Nanobody edits against a Chitinophagaceae DNA-binding protein

The target was a DNA-binding protein from Chitinophagaceae, and the binder was a nanobody. The site posed a mixed chemical problem. Greasy side chains and an exposed strand edge offered places to pack and to pair backbones, but lysines surrounded them, and an unpaired positive charge or a buried polar group would be costly there. A binder had to fill the greasy parts while answering the charge around them. All structures and binding outcomes below are computed estimates, and only experiments could confirm them.

Target sequence: MCKFITVALAAMITSFSVSAQTKITPDEAAKHIGDSVIVCGKIFGGRYFDKGENKITLLNMGAAYPQSPLTIVIEEAGRKNFTLKPEEFYTDKEVCISGVIKEFKGKPQIIVAKEADIVVKK

Starting nanobody sequence: QVQLVESGGGLVQAGGSLRLSCAASGFTFTILAMAWYRQAPGKEREWVAAIIAKNDKTRYADSVKGRFTISRDNAKNTVYLQMNSLKPEDTAVYYCNVIAEETSLSSGHYWGQGTQVTVSA

Here is the predicted structure of the unmutated complex.
């Protein structure tokens, strides 16, 4: 065994550990706070809050508000580059969404910066 | 395989017009929208205009409203961007973008190679 070879191989092994995200359902989101996931499910509705200083777009994934197990958050800076109006287009669509699950006031959410992170399934 | 081919870029004086075209082929799933983005040197790519496949409803970035028009041919395979009253600030590489339904974990976004638009003062 060579000491210098071990250090190089360890660095390469850590690079390989980032190759895949866990695929979950919206109901599983609370178990994955802090995790980078792919979540697939139906969007039940959404709303664009465009009054006030901090504009925000919210989508309800997995169930309708207020029962939704997962909220999708689109901040105004990212929304400007959306082709699809997210609060209008995605309702009743099956989607897969990539991101890190966070918690806000006890509820799971994913902040989506890019439209490409929301994939409409057939 | 999916192909997006842009054309119609070039050099034009401020106040002039250009028409960009993007021919789309090879899609096996439903196209949801077609769009134009642009990227100026040293800047992030930005959204310019879009047309929704279901109803042909159009949307525009504030910076191009009233000057640019997005449209599609009757076959729905080619998207156009008519650019009028061009300004030096419109100088960028213009990219065609298609959003489609997917059955895999891919993004569902497809991009052309880009076409250069240069607007001289």
């Amino acid at each position: 065994m060579c000491k210098f070879i071990t250090v190089a191989l360890a660095a390469m092994i850590t690079s390989f550990s980032v190759s895949a995200q866990t695929k979950i359902t919206p109901d599983e989101a609370a178990k994955h706070i802090g995790d980078s996931v792919i979540v697939c499910g139906k969007i039940f509705g959404g709303r664009y809050f465009d009054k006030g200083e901090n504009k925000i777009t919210l989508l309800n994934m997995g169930a309708a508000y207020p029962q939704s197990p997962l909220t999708i958050v689109i901040e105004e800076a990212g929304r400007k580059n959306f082709t699809l109006k997210p609060e209008e287009f995605y309702t009743d669509k099956e989607v897969c969404i990539s991101g890190v699950i966070k918690e806000f006031k006890g509820k799971p959410q994913i902040i989506v910066a890019k439209e490409a992170d929301i994939v409409v399934k057939k | 395989q999916v192909q997006l081919v842009e054309s119609g870029g070039g050099l034009v004086q401020a106040g002039g017009s250009l028409r960009l075209s993007c021919a789309a082929s090879g899609f096996t799933f439903t196209i949801l929208a077609m769009a134009w983005y642009r990227q100026a040197p040293g800047k992030e790519r930005e959204w310019v205009a879009a047309i929704i496949a279901k109803n042909d409803k159009t949307r525009y970035a504030d910076s191009v409203k009233g000057r640019f028009t997005i449209s599609r041919d009757n076959a729905k395979n080619t998207v156009y961007l008519q650019m009028n009253s061009l300004k030096p600030e419109d100088t960028a590489v213009y990219y065609c973008n298609v959003i489609a339904e997917e059955t895999s974990l891919s993004s569902g976004h497809y991009w052309g190679q880009g076409t250069q638009v240069t607007v001289s003062a």

Residues are numbered straight along each chain shown, not by an antibody scheme. In the starting model, the binder's third loop (CDR3) ran beside the target strand Val119–Val120 and the loop residues Lys121 and Lys122. Binder Glu102 paired backbone to backbone with target Val120 and Lys122, and binder Glu101 packed on Val120 and Lys122. Binder Ile99 packed on target Thr83 and Leu84. Binder Leu32, in CDR1, covered target Phe89 and Val120, while the framework residues Tyr37 and Trp47 held target Asn81. This design was the first reference.

The first mutant carried Phe29→Gly/Thr103→Pro. Phe29, in CDR1, had packed on target Lys122; Thr103, in CDR3, had packed there too and made a backbone hydrogen bond to Lys121. Following these edits, the target was predicted to be bound worse than by the reference, which was kept. Neither new residue held a steady contact, and the whole pose moved. Binder Glu101 gained a salt bridge with target Lys93, but Leu32 lost Val120. Glycine loosens a backbone and proline stiffens it, so altered loop shapes may have contributed; the pair cannot be separated.

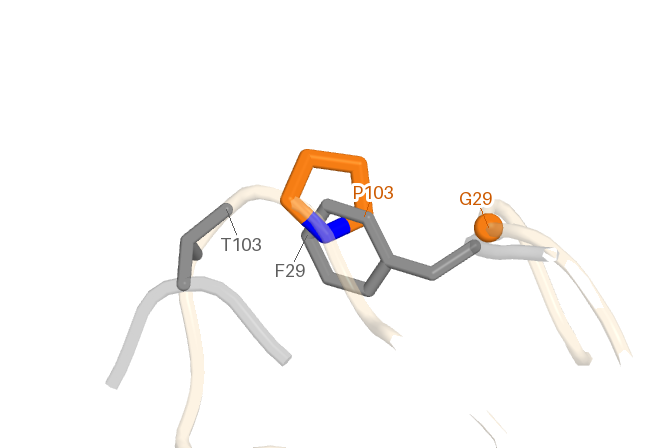
Phe29→Gly/Thr103→Pro, with the old binder laid onto the new pose: old side chains gray, new ones orange, and no target residue close enough to be drawn in blue. In every panel, a dashed line is a polar contact in that particular model; the text goes by what most predictions agree on, which may be fewer bonds.

The next mutant, Phe29→Met/Arg59→Phe, again changed the CDR1 residue packed on target Lys122. It also replaced Arg59 in CDR2, whose side chain had hydrogen-bonded to the backbone of target Phe82 and Thr83 while packing on Lys85. For binding to the target, the pair was predicted to be very harmful, and the reference stood. The model gave no reliable pose, so new contacts cannot be described. Phenylalanine cannot make arginine's side-chain hydrogen bonds, a likely part of the loss.

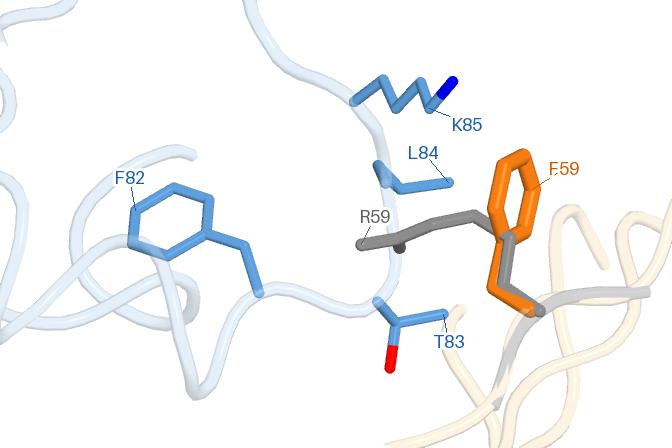
Arg59→Phe, from the mutant laid onto the earlier design's pose, near target Phe82, Thr83, Leu84 and Lys85.

Ala50→His/Arg59→Trp was evaluated next, with both edits in CDR2. Ala50 had packed on target Thr83, beside the backbone that Arg59 was holding. This binder was predicted to bind far more weakly than the reference, which did not change. Once more no trustworthy pose emerged. Two larger rings were added where a small residue and a flexible charged one had been, so crowding is a plausible cause, though the edits were not tested apart.

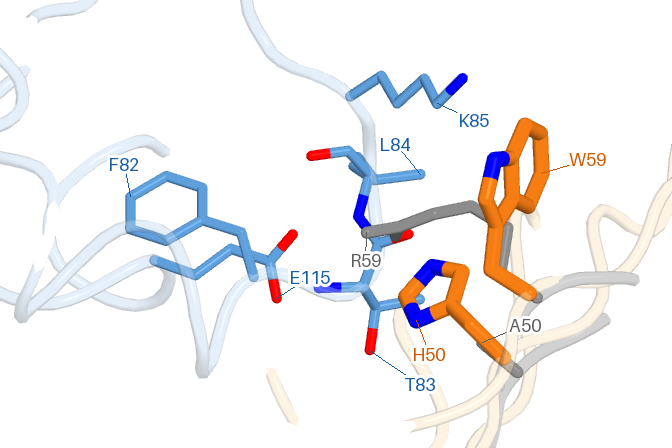
Ala50→His/Arg59→Trp, from the mutant laid onto the earlier design's pose, near target Phe82, Thr83, Leu84, Lys85 and Glu115.

Ile52→Val/Glu101→Thr paired a CDR2 edit with one in CDR3. Ile52 had only grazed target Thr83 and Leu84, whereas Glu101 had packed on Val120 and Lys122. Following these edits, the target was predicted to be bound much worse than by the reference, so neither was carried forward. Thr101 packed on Lys121 and Lys122, and binder Lys57 gained a salt bridge with target Glu88, but backbone hydrogen bonds from binder Glu102 and Ser104 disappeared. Removing a negative charge beside two lysines probably hurt.

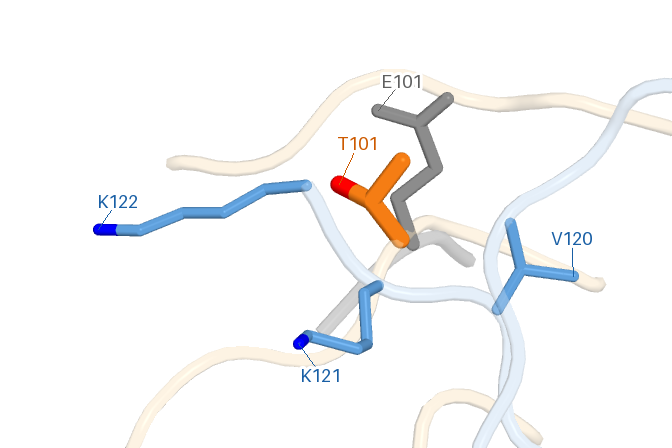
Glu101→Thr beside target Val120, Lys121 and Lys122.

Ser106→Glu/Ser107→Gly changed two neighbors near the end of CDR3. Ser106 had made only slight contact with target Val119; Ser107 had packed on Ala116. For binding to the target, the pair was predicted to be beneficial, and this mutant became the new reference. Glu106 touched nothing steadily and Gly107 only brushed Val119. Elsewhere, binder Ile99 reached target Glu115, and the side chain of His109 hydrogen-bonded to that residue's backbone. The edited residues' own contacts do not explain the gain; a resettled loop is one possibility.

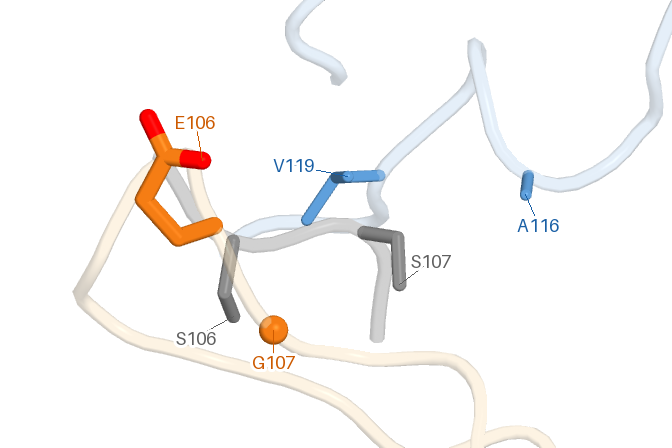
Ser106→Glu/Ser107→Gly near target Ala116 and Val119.

Glu101→Arg was evaluated alone on this new background, where Glu101 packed on target Lys122. This binder was predicted to bind far more weakly than the reference, and the edit was dropped. Arg101 packed on Val120 and Lys122, and its side chain hydrogen-bonded to the backbone of Lys121. Those contacts evidently did not compensate in the prediction. Reversing the charge put a positive group among the target's lysines, which likely repelled it.

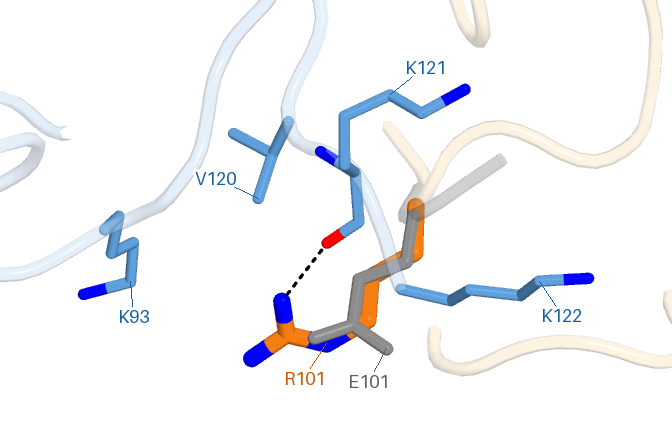
Glu101→Arg near target Lys93, Val120, Lys121 and Lys122.

Thr103→Pro/His109→Pro put prolines at two CDR3 positions. Thr103 had packed on target Lys122. His109 had packed on Glu115 and Ala116, its side chain hydrogen-bonding to the backbone of Glu115 and Ile118. Following these edits, the target was predicted to be bound far worse than by the reference, which was retained. No dependable pose was found. Proline's side chain cannot replace histidine's hydrogen bonds, and two prolines may also have strained the loop.

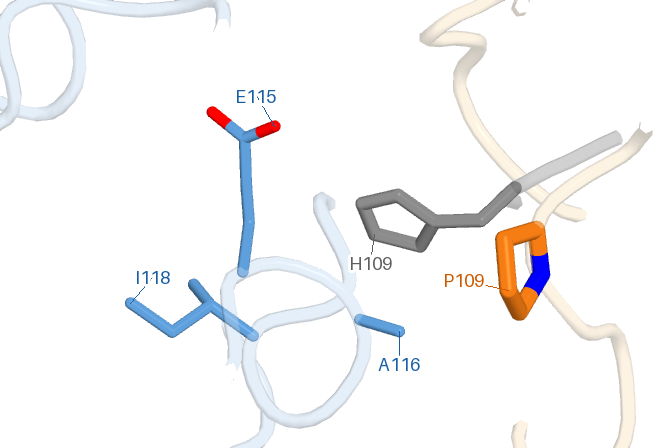
His109→Pro, from the mutant laid onto the earlier design's pose, near target Glu115, Ala116 and Ile118.

Ile99→Leu altered the CDR3 residue packed on target Thr83, Leu84 and Glu115. For binding to the target, this edit was predicted to be severely harmful, and isoleucine stayed in the reference. Leu99 kept only Leu84. Binder Phe29 also lost Lys122, and His109 lost its hydrogen bonds to the backbone of Glu115 and Ile118. Leucine is as greasy as isoleucine but branches differently, so the pocket probably depended on shape as well as on hydrophobicity.

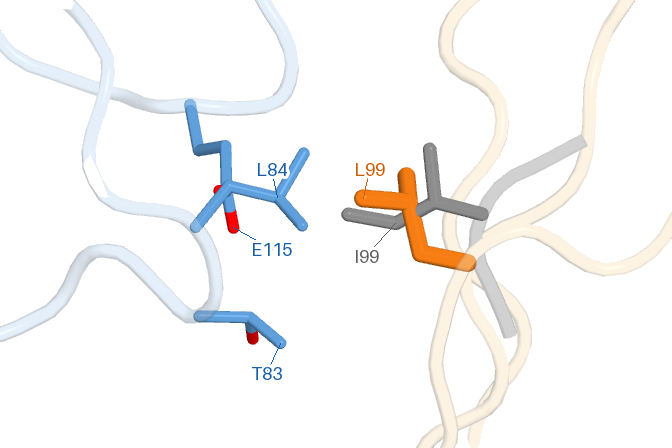
Ile99→Leu near target Thr83, Leu84 and Glu115.

Phe29→Ser/His109→Tyr was evaluated next. Phe29 had packed on target Lys122, while His109 packed on Glu115 and Ala116 and bonded to the backbone of Glu115 and Ile118. This binder was predicted to bind about as strongly as the reference, and the edits were not adopted. Ser29 made no steady contact, but Tyr109 kept every listed contact of the histidine. Both are aromatic side chains able to hydrogen-bond, which may explain the tolerance, although one edit could have masked the other.

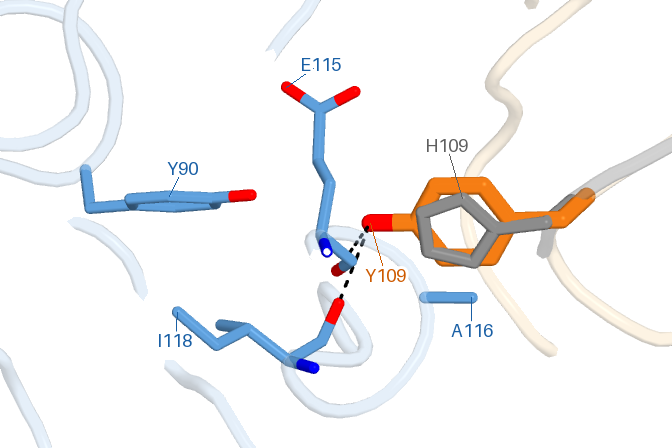
His109→Tyr near target Tyr90, Glu115, Ala116 and Ile118.

Glu102→Val changed the residue whose backbone paired with target Val120 and Lys122. Following this edit, the target was predicted to be bound better than by the reference, and the valine was carried forward. The backbone pairing survived, and Val102 packed on Val119. Binder Thr103 and Ser104 also gained backbone hydrogen bonds to Lys121, while Leu105 lost Cys96. A small greasy side chain probably suited Val119 better than a charged one.

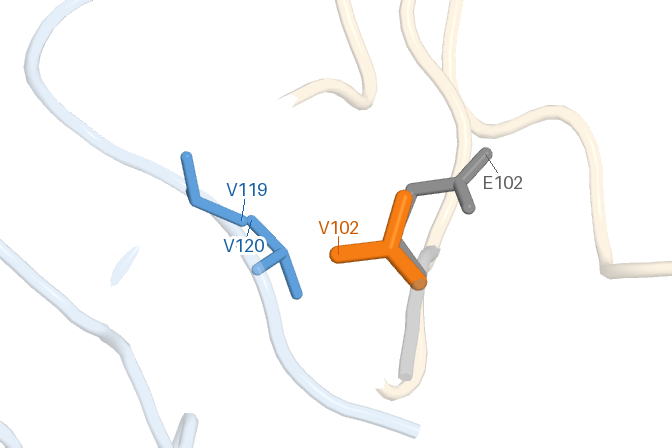
Glu102→Val beside target Val119 and Val120.

Val102→Trp/His109→Ile tested a much larger residue at the strand edge together with a greasy one at the end of CDR3. Val102 had packed on target Val119 and paired with the strand; His109 had packed on Glu115 and Ala116 and held the backbone of Glu115 and Ile118. For binding to the target, the pair was predicted to be very harmful, leaving the reference as it was. No credible pose resulted. Tryptophan may have been too bulky, and isoleucine could not supply histidine's side-chain hydrogen bonds; their shares are unknown.

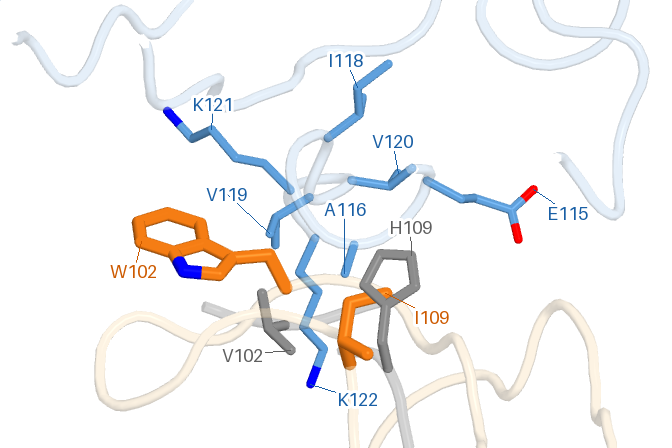
Val102→Trp/His109→Ile near target Glu115, Ala116, Ile118, Val119, Val120, Lys121 and Lys122.

Leu32→Ile was evaluated in CDR1, where Leu32 had packed on target Phe89 and Val120. This binder was predicted to bind more strongly than the reference, and it took over that role. Ile32 kept both contacts and added Leu84. The two side chains are equally greasy, so the different branching probably gave a better fit among these hydrophobic neighbors.

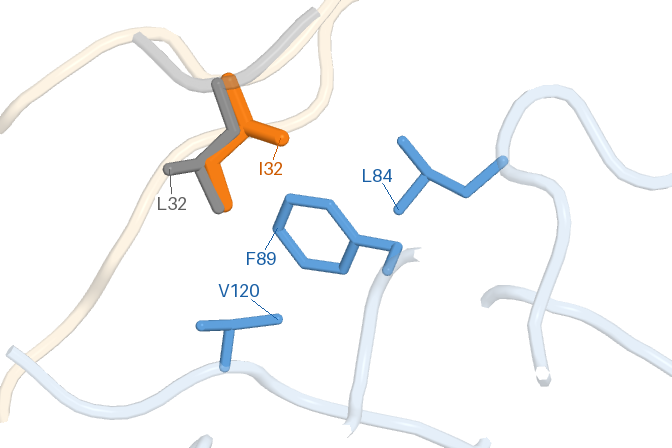
Leu32→Ile near target Leu84, Phe89 and Val120.

Thr103→Ser trimmed a CDR3 side chain whose residue made a backbone hydrogen bond to target Lys121. Following this edit, the target was predicted to be bound about as well as by the reference, so threonine was kept. Ser103 retained the backbone bond and also packed on Lys122. Serine is small and polar like threonine, and the main contact did not depend on the side chain, which fits the small effect.

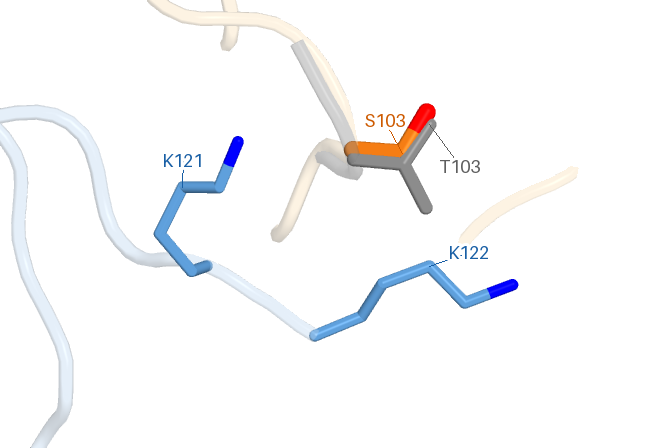
Thr103→Ser near target Lys121 and Lys122.

Ile99→Val returned to the residue packed on target Thr83, Leu84 and Glu115, this time shortening it. For binding to the target, the edit was predicted to be harmful, and the reference kept its isoleucine. Val99 held only Thr83. New hydrogen bonds appeared elsewhere, including one from binder Tyr37 to the backbone of Thr83 and one from Asn97 to Thr83, without rescuing the prediction. The shorter side chain probably left the greasy contact underfilled.

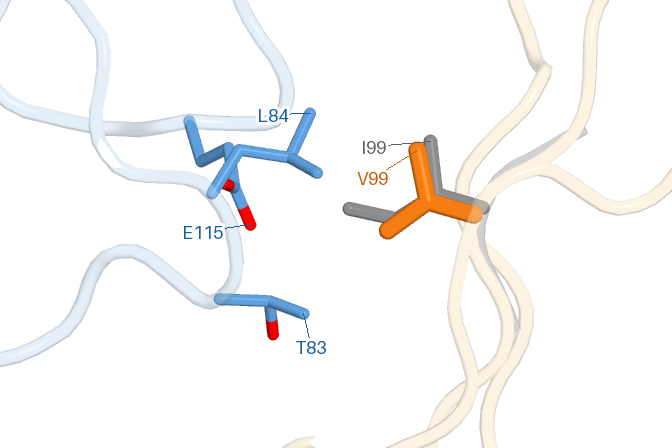
Ile99→Val near target Thr83, Leu84 and Glu115.

Asn97→Ser was evaluated at the start of CDR3, where Asn97 made only marginal contact with target Thr83. This binder was predicted to bind about as strongly as the reference, and the edit was not carried forward. Ser97 had no steady contact. Binder Tyr37 gained a hydrogen bond to the backbone of Thr83, and Arg45 a backbone bond to Asn81. With so little contact to lose, a small effect is reasonable.

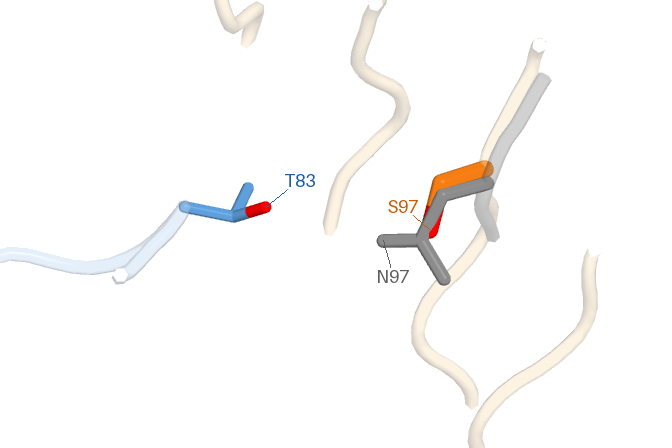
Asn97→Ser near target Thr83.

Glu101→Tyr replaced the acid packed on target Lys122 with a large aromatic residue. Following this edit, the target was predicted to be bound far worse than by the reference, which remained in place. Tyr101 packed on both Val120 and Lys122, but binder Ile99 lost Glu115 and Thr103 lost its backbone bond to Lys121. Greater packing apparently did not make up for the missing negative charge.

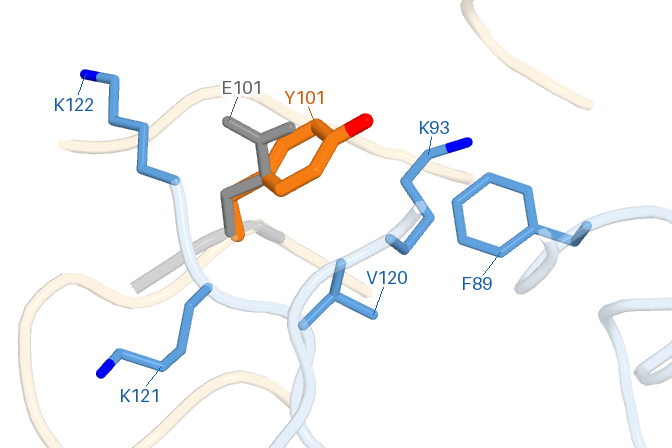
Glu101→Tyr near target Phe89, Lys93, Val120, Lys121 and Lys122.

Leu105→Ile changed a CDR3 residue that packed on target Lys23. For binding to the target, the edit was predicted to be nearly inconsequential, and leucine was retained. Ile105 packed on Lys23, Ile38, Cys40 and Cys96. That wider contact brought no clear predicted gain, and the contacts do not show why.

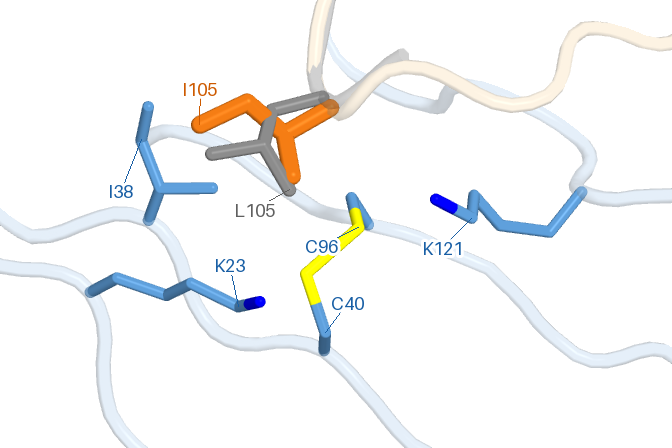
Leu105→Ile near target Lys23, Ile38, Cys40, Cys96 and Lys121.

Val102→Glu/Gly107→Ser restored two starting residues together. Val102 was paired through its backbone with target Val120 and Lys122, and Gly107 only brushed Val119. This binder was predicted to bind more weakly than the reference, so both edits were rejected. Glu102 kept the pairing and packed on Val119, while Ser107 made slight contact with Ala116 and Val119. Binder Ile99 lost Glu115, and His109 lost its bond to the backbone of Ile118. A charged side chain beside Val119 may have been unfavorable, but Ser107 could share the cost.

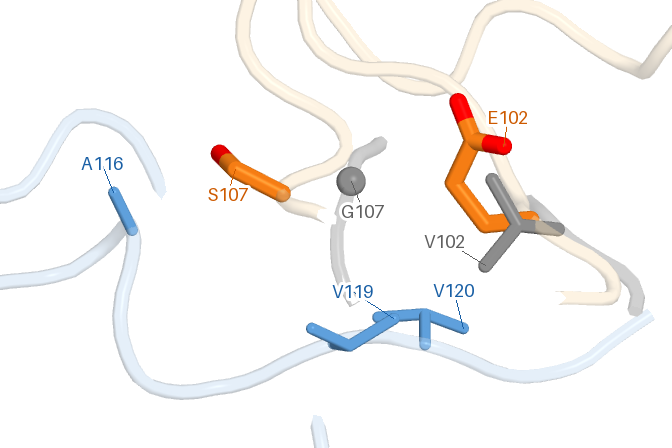
Val102→Glu/Gly107→Ser near target Ala116, Val119 and Val120.

The overall best was therefore the mutant that introduced Leu32→Ile, which also carried Ser106→Glu/Ser107→Gly and Glu102→Val. It was predicted to bind far better than the starting nanobody, with a confidently modelled interface.

Final nanobody sequence: QVQLVESGGGLVQAGGSLRLSCAASGFTFTIIAMAWYRQAPGKEREWVAAIIAKNDKTRYADSVKGRFTISRDNAKNTVYLQMNSLKPEDTAVYYCNVIAEVTSLEGGHYWGQGTQVTVSA

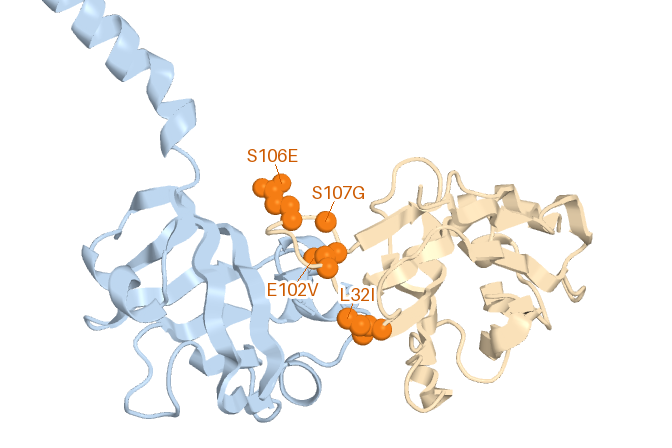
The whole final complex, with the target pale blue, the binder pale orange, and the side chains that differ from the start shown as orange spheres.

The predictions favored a binder that filled the target's greasy surface precisely and kept a negative charge near its lysines. Position 101 was the clearest case: glutamate was preferred beside Lys122, and threonine, arginine and tyrosine all fared far worse, though threonine came with a second edit. Position 99 wanted isoleucine against Thr83, Leu84 and Glu115; leucine and valine, each tested alone, both lost ground. Isoleucine was also favored over leucine at position 32, against Leu84, Phe89 and Val120.

At position 102, the predictions favored a small greasy residue whose backbone could pair with Val120 and Lys122. Valine beat glutamate when tested alone; the warning against tryptophan is weaker because His109 changed too. Arg59 appeared worth keeping for its hold on the backbone of Phe82 and Thr83, since both aromatic replacements failed, but each had a companion edit. Position 109 seemed to want an aromatic side chain that can hydrogen-bond: tyrosine was tolerated, while proline and isoleucine appeared only in much weaker pairs. The gain from Glu106 and Gly107 belongs to the two together.

Positions 97, 103 and 105 tolerated close substitutes, but proline at 103 featured in two losing pairs. The predictions advised against positive charge near Lys121 and Lys122, against bulk at tightly packed positions, and against prolines in CDR3 where the loop holds the target. They also cautioned against judging an edit by added contacts alone: several mutants gained hydrogen bonds or packing and were still predicted to bind no better, or worse.